# Designing a minibinder against Methylosinus PhnN

The target was the phosphonate metabolism protein/1,5-bisphosphokinase (PRPP-forming) PhnN from Methylosinus.

Target sequence: MKRAKLIYVMGPSGADKDTLLAYARPRVDPAQIVFAHRYITRAIDSAENHVALTREEFVARREAGLFAHYWESHGFMYAIGAEIEVWRARGFTVVVSGARAAWLVARTRYPDTVGVLIDAPASLREKRLSMRGREDEAAIRERLHREVPVQTVQGTVYLLDNCDAVAIAGDRFVHLLQRLARA

Starting binder: SYRSYMFREDGVSESDADNLILERLAELFDDIDDLSDLPAGEYTVNFILGRNKDGKPYAAVVFTREE

Predicted complex (target, then binder):
């Protein structure tokens, strides 16, 4: 596997993702791995490693080309700054976080991104997909063969279990980040 | 051997489909609520927009892993 240059961390909204990021940041090699801030137009908690912008400043920076990636969610705007391009050029593996939907868009500009998908605790579930059960690859390949795909986009995603204590899940996350950064 | 897990939505809108392909796939991807049934690990993920045998569009996200 090639060394990852950009790792996109995604998962359910809320503290679980931010908790794992905060756990990992002081525990990885800072000469290899850097964590990007997000620029956001909503109020942030004082402990968050993010930058709050007015909507006007956000739009001005976006139009000036100062963001590598940006998206909207629930009436707020979010961005990753163009500074990640300097960090990548210097050989860092850059860790960013964002919405799952935005990762698919980010791949058009950064096709070499590696996704890390953090599983949600199983405390509440709503199923919105039709029931299909799990099928082995042969069954899925046969089913897709009978139907005509119009477009296919592929990516690499690591599913990380976050149902254990923070230190256990956090150590798995640190190990994964360091493995992806070494290739 | 490989194992795949499909999350699929039939009947997706095709108005302006070429301009909305990433949006529909992103919405489907965002709507997956329960990944606890998938083992942790490395997956190849395929994002698919296609047509079924009746010519109706569908969107799918398929996670594939080596067992």
């Amino acid at each position: 596997m090639k060394r990852a240059k950009l790792i996109y961390v995604m998962g359910p909204s809320g503290a679980d993702k931010d908790t794992l990021l905060a756990y990992a940041r002081p525990r990885v090699d800072p000469a290899q791995i850097v964590f990007a801030h997000r620029y956001i137009t909503r109020a942030i908690d004082s402990a968050e490693n993010h930058v709050a912008l007015t909507r006007e400043e956000f739009v001005a920076r976006r139009e000036a080309g100062l963001f590598a990636h940006y998206w909207e969610s629930h009436g707020f705007m979010y961005a990753i700054g163009a500074e990640i391009e300097v960090w990548r050029a210097r050989g860092f593996t850059v860790v960013v976080s964002g919405a799952r939907a935005a990762w698919l868009v980010a791949r058009t500009r950064y096709p070499d991104t590696v996704g890390v998908l953090i599983d949600a605790p199983a405390s509440l579930r709503e199923k919105r997909l039709s029931m299909r059960g799990r099928e082995d690859e042969a069954a899925i390949r046969e089913r897709l063969h009978r139907e005509v795909p119009v477009q296919t986009v592929q990516g690499t995603v690591y599913l990380l279990d976050n149902c254990d204590a923070v230190a256990i899940a956090g150590d798995r996350f640190v190990h994964l980040l360091q493995r992806l950064a070494r290739a | 051997s490989y194992r795949s897990y499909m999350f699929r939505e039939d009947g997706v809108s095709e108005s302006d489909a070429d301009n909305l392909i990433l949006e529909r796939l992103a919405e489907l991807f965002d709507d997956i609520d329960d990944l606890s049934d998938l083992p942790a690990g490395e997956y190849t993920v395929n994002f698919i927009l296609g047509r079924n045998k009746d010519g109706k569009p569908y969107a799918a996200v398929v996670f594939t892993r080596e067992e």

All structures and outcomes here were computed, not measured, and real binding may differ.

## Step 1: Y5->A and F47->D

Binder Y5, on strand 1, lay against target R134. F47, on strand 2, contacted target W103, L104 and V153 and paired backbones with V153. Predicted binding was far weaker, and no reliable pose emerged. A charge in that hydrophobic patch was probably costly, though losing Y5 may have contributed.

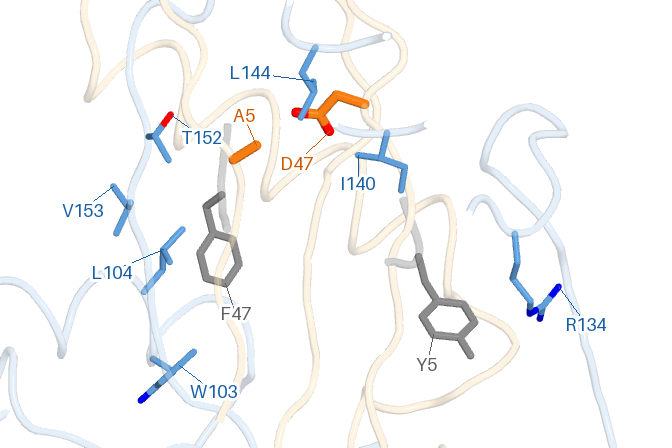
F47->D and Y5->A overlaid on the earlier pose near target W103, L104, V153 and R134, with old side chains gray, new ones orange and target residues blue. In every panel, a dashed line is a polar contact in that particular model; some don't hold up in repeat predictions, and the text doesn't count them.

## Step 2: M6->E and K53->E

M6, on strand 1, rested on target I140, while loop residue K53 grazed R146 and E147. Computed binding went up, and this became the working design. E6 formed a salt bridge with target R143, and E53 with R146. Acids plausibly suited this arginine-rich surface, but either replacement could have supplied the gain.

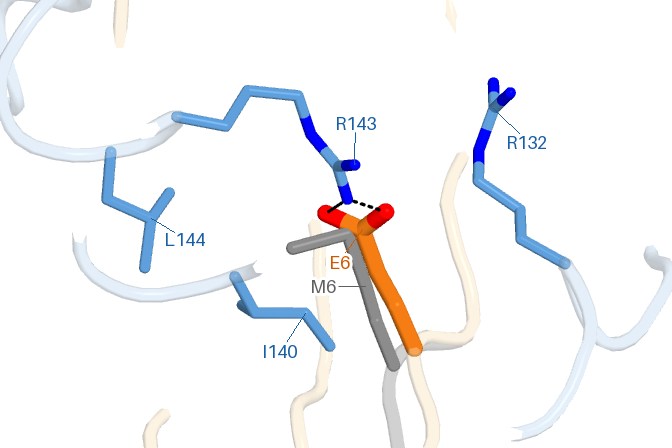
M6->E near target R132, I140 and R143.

## Step 3: Y43->E and N52->L

On strand 2, Y43 paired backbones with target V157 and leaned on L159, while N52 skimmed E147. The variant ranked far worse, with no dependable placement. Losing the ring against L159 was one possible cause.

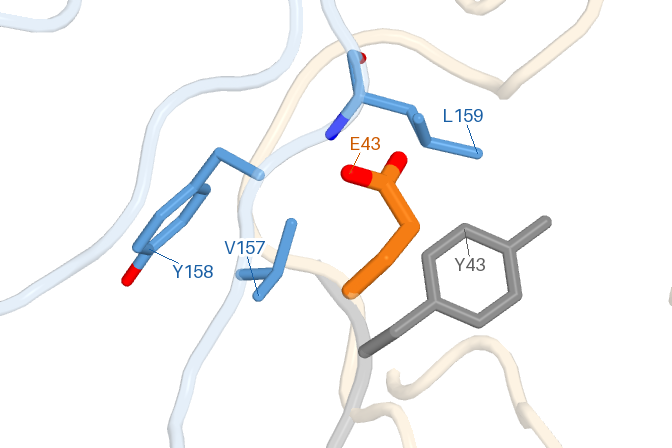
Y43->E overlaid on the earlier pose near target V157 and L159.

## Step 4: E42->D and Y43->P

E42, on strand 2, touched target T156 and hydrogen-bonded to Y158, next to Y43's pairing with V157. The replacements were predicted to destabilize the complex severely, leaving its pose uncertain. Proline lacks a backbone NH and likely disrupted the pairing, while aspartate shortened the reach toward Y158.

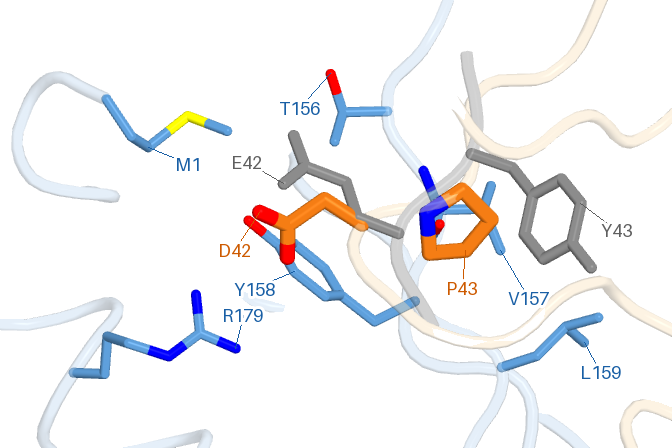
E42->D and Y43->P overlaid on the earlier pose near target T156, V157, Y158 and L159.

## Step 5: R3->V and S4->T

On strand 1, R3 brushed target R134 through E137, and S4 touched I140 and made a backbone bond to E135. Predicted binding was about the same, so the working design stayed. V3 grazed E137, and T4 kept only the I140 contact, suggesting a tolerant edge.

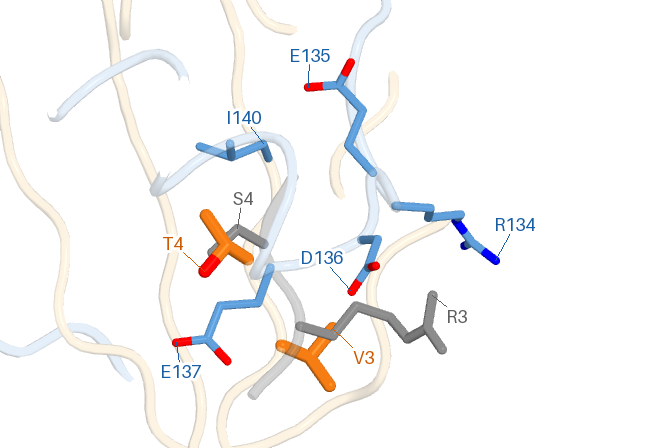
R3->V and S4->T near target E135, E137 and I140.

## Step 6: D30->E and D31->S

In the binder's helix, D30 lay against target A101 and D31 grazed L129. The pair came out ahead in the prediction and was carried forward. E30 made a salt bridge with target R100 and hydrogen bonds to the R100 and A101 backbone, probably through its longer reach. S31 still only grazed L129, while binder D34 gained a salt bridge with target R125. Neither replacement was tested alone.

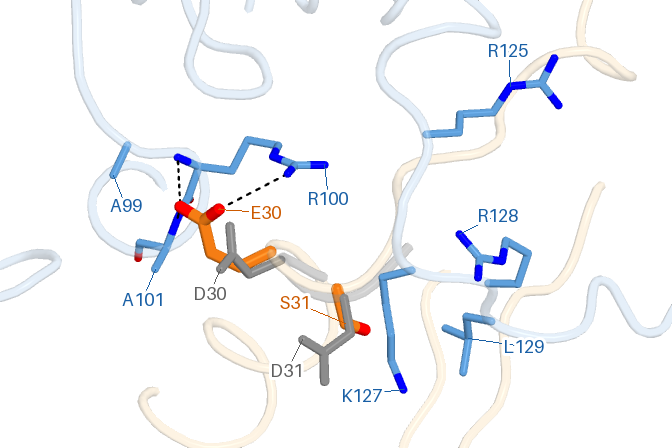
D30->E and D31->S near target R100, A101 and L129.

## Step 7: E6->M and A40->S

E6 bridged to target R143 and contacted R132, while loop residue A40 skimmed L159 and D161. Computed binding held roughly level, and neither replacement was kept. M6 returned to target I140, and S40 hydrogen-bonded to the D161 backbone. The salt bridge was apparently dispensable, unless S40 compensated.

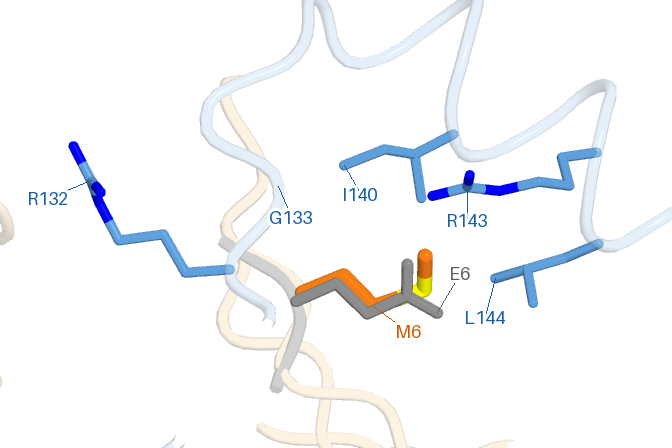
E6->M near target R132, I140 and R143.

## Step 8: R8->S and E30->R

R8, on strand 1, formed a salt bridge with target E147 despite sitting near the positive R132 and R143. E30 engaged R100 and A101. Predicted binding was much weaker. The pose shifted, S8 had no lasting contact, and R30 only rested on A101. Both salt bridges disappeared, and R30 may have been repelled by target R100.

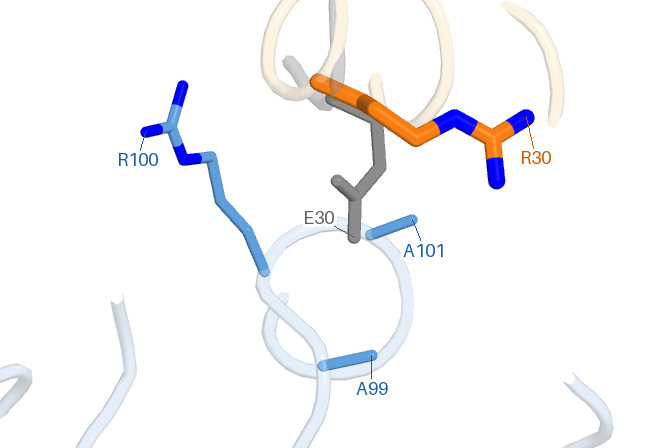
E30->R near target A99, R100 and A101.

## Step 9: R8->H and D10->W

R8 bridged to target E147, and D10, also on strand 1, grazed R132. This variant ranked worse. Neither new residue held a contact, and binder S4 and E6 lost their backbone bonds to the target. Histidine, shorter and mostly neutral, probably could not replace arginine opposite E147.

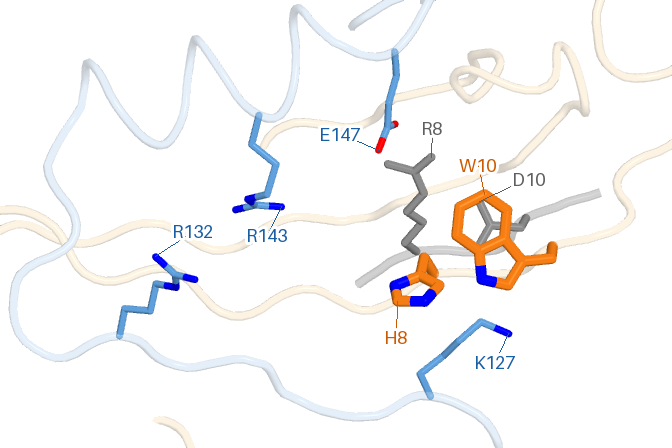
R8->H and D10->W near target R132, R143 and E147.

## Step 10: I21->W and Y58->F

Helix residue I21 just reached target Q151, and Y58, on strand 3, touched and hydrogen-bonded to E147. Predicted binding was stronger, making this the working design. W21 spread over target Q151 and V153, while F58 stayed against E147 without the hydrogen bond. The larger tryptophan surface was a plausible, though not isolated, source of the gain.

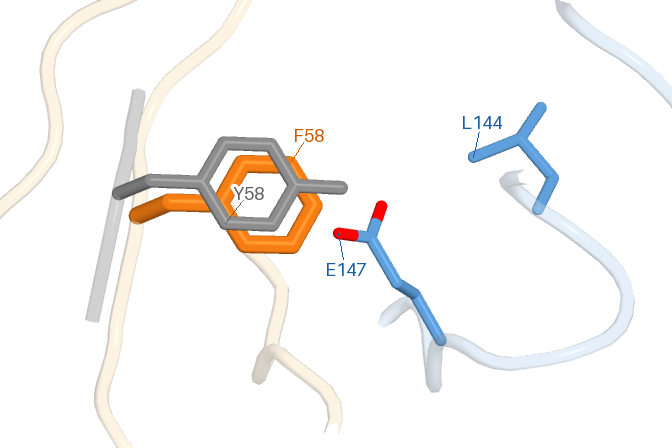
Y58->F near target L144 and E147.

## Step 11: Y43->L and G50->M

Y43 lay on target L159, and G50, also on strand 2, skimmed V148 through V150. Computed binding went down. L43 kept its backbone pairing with V157, but both it and binder L38 lost contact with L159. M50 reached target E147 and P149, which apparently did not make up for uncovering L159.

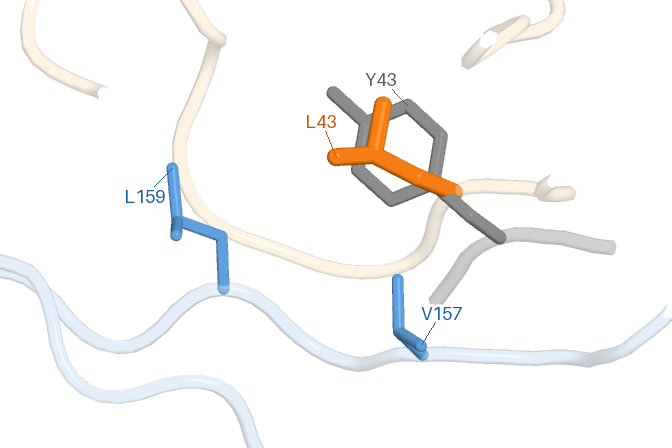
Y43->L near target V157 and L159.

## Step 12: G41->I and R51->N

Near opposite ends of strand 2, G41 paired backbones with target L159, and R51 with V148. The variant fell far behind in the prediction. Both pairings survived, so the contacts did not explain the loss.

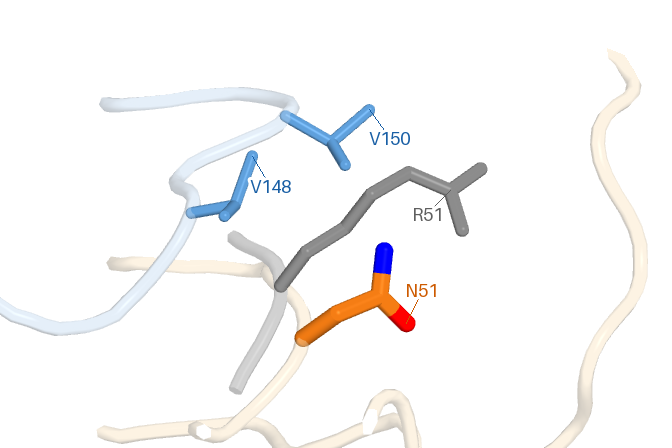
R51->N near target V148 and V150.

## Step 13: D37->G and L49->M

Loop residue D37 had no persistent contact, and L49, on strand 2, paired backbones with target V150 and Q151. The ranking was essentially unchanged, and the working design stood. G37 grazed target L129, and M49 kept the pairing, which probably mattered more than the choice between these side chains.

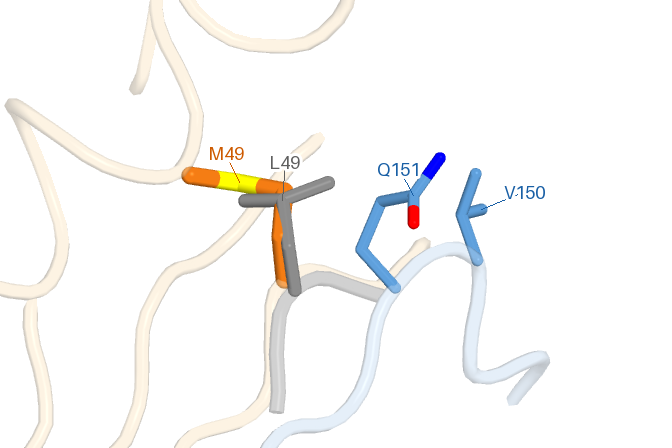
L49->M near target V150 and Q151.

## Step 14: E42->V and T44->N

On strand 2, E42 touched target T156 and hydrogen-bonded to Y158, while T44 lay against Q154. Computed binding dropped sharply. The pose moved, and V42 merely touched Y158, although N44 gained a hydrogen bond to Q154. Losing glutamate's polar reach may have hurt, as may asparagine's lower preference for strands.

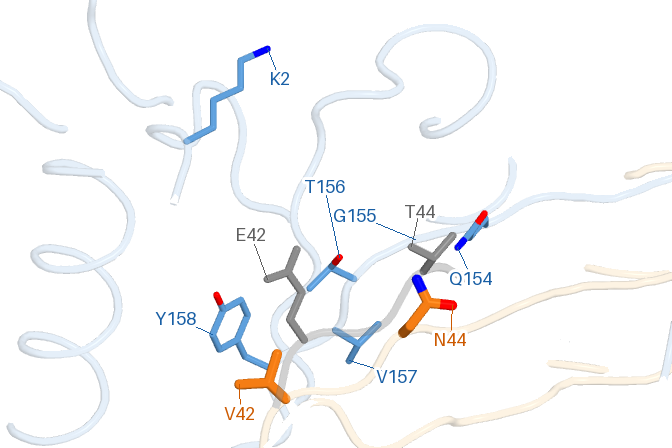
E42->V and T44->N near target Q154, T156 and Y158.

## Step 15: Y2->S and E6->L

On strand 1, Y2 rested on target E137 and E6 bridged to R143. The replacements were predicted to leave the complex about as stable, and were not kept. S2 hydrogen-bonded to E137 and L6 settled on target I140. Position 6 again seemed to accept either an acid or a hydrophobic residue.

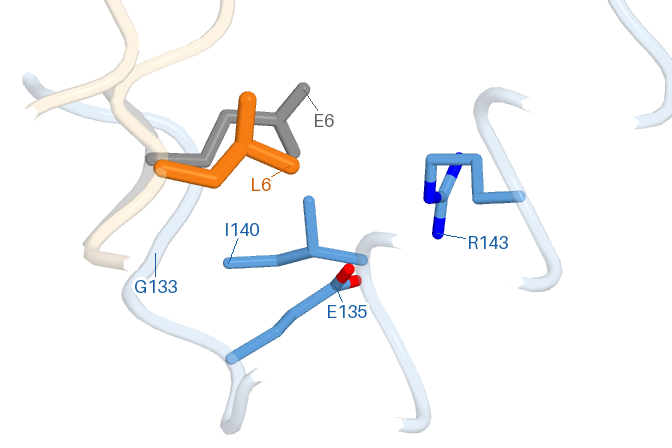
E6->L near target I140 and R143.

## Step 16: A40->G and E42->D

A40 skimmed target L159 and D161, and E42 contacted T156 and Y158. The variant ranked far worse. G40 made the same faint contacts. D42 gained a salt bridge with target R179 but lost T156 and the Y158 hydrogen bond, and binder R8 lost its bridge to E147. Aspartate was probably too short, though glycine may also have loosened the loop.

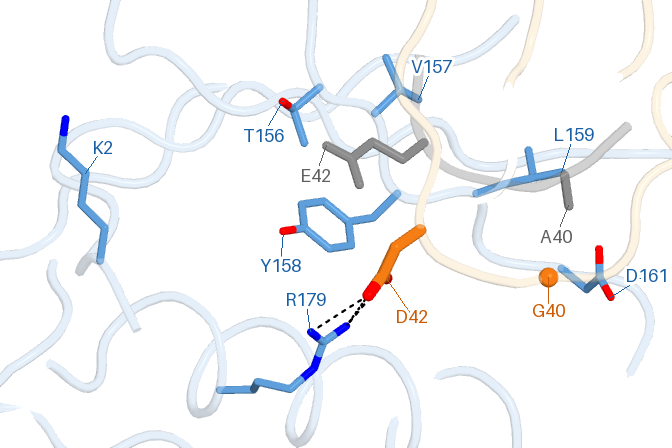
A40->G and E42->D near target T156, Y158, D161 and R179.

## Step 17: F29->I and V45->H

Helix residue F29 nestled among target M10, R100, W103 and L117. V45, on strand 2, paired backbones with target G155 and touched V157. Predicted binding was far weaker, and no trustworthy pose was found. Isoleucine may have underfilled the pocket, or histidine may have crowded the strand pairing.

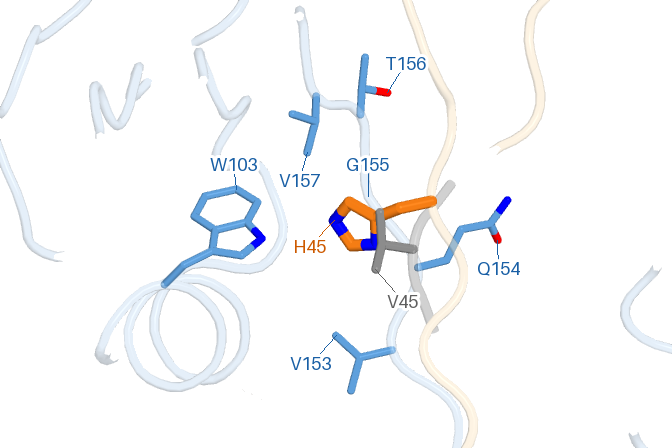
V45->H near target W103, G155 and V157.

## The final design

The best design came from step 10 and carried M6->E, I21->W, D30->E, D31->S, K53->E and Y58->F. It ranked far better than the start, with a confidently predicted interface.

Final binder: SYRSYEFREDGVSESDADNLWLERLAELFESIDDLSDLPAGEYTVNFILGRNEDGKPFAAVVFTREE

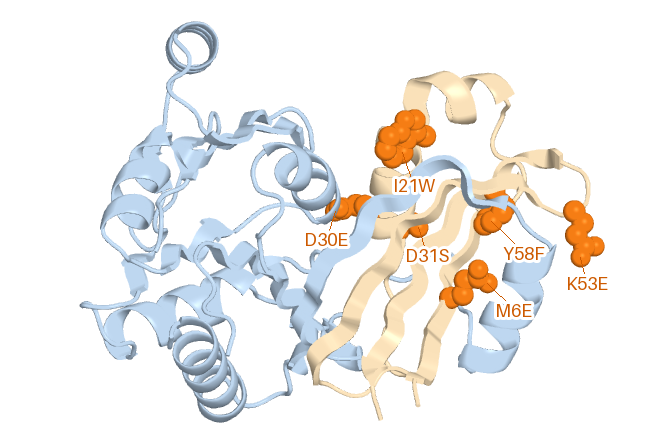
The final complex, with the target pale blue, the binder pale orange and side chains differing from the start as orange spheres.

## What this target wants from a binder

The predictions favored a binder strand, G41 through R51, paired with the target's backbone from L159 to V148. Along it they favored glutamate at 42 for target Y158, tyrosine at 43 over L159, and valine at 45 against V157. Binder F29 and F47 covered the hydrophobic surface around target W103, and tryptophan at 21 extended the packing over Q151 and V153.

Around this core, the favored charges complemented the target: binder E30 by R100, E53 by R146, and R8 opposite E147. Positions 2, 3, 4, 6, 37 and 49 appeared more forgiving.

Because replacements came in pairs, individual effects remained inferences. The predictions argued against a charge at 47, smaller or nonaromatic residues at 29 and 43, shorter side chains at 8 and 42, histidine at 45, arginine at 30, and proline in the pairing strand. Changing G41 and R51 together was also strongly disfavored, even with the backbone bonds intact.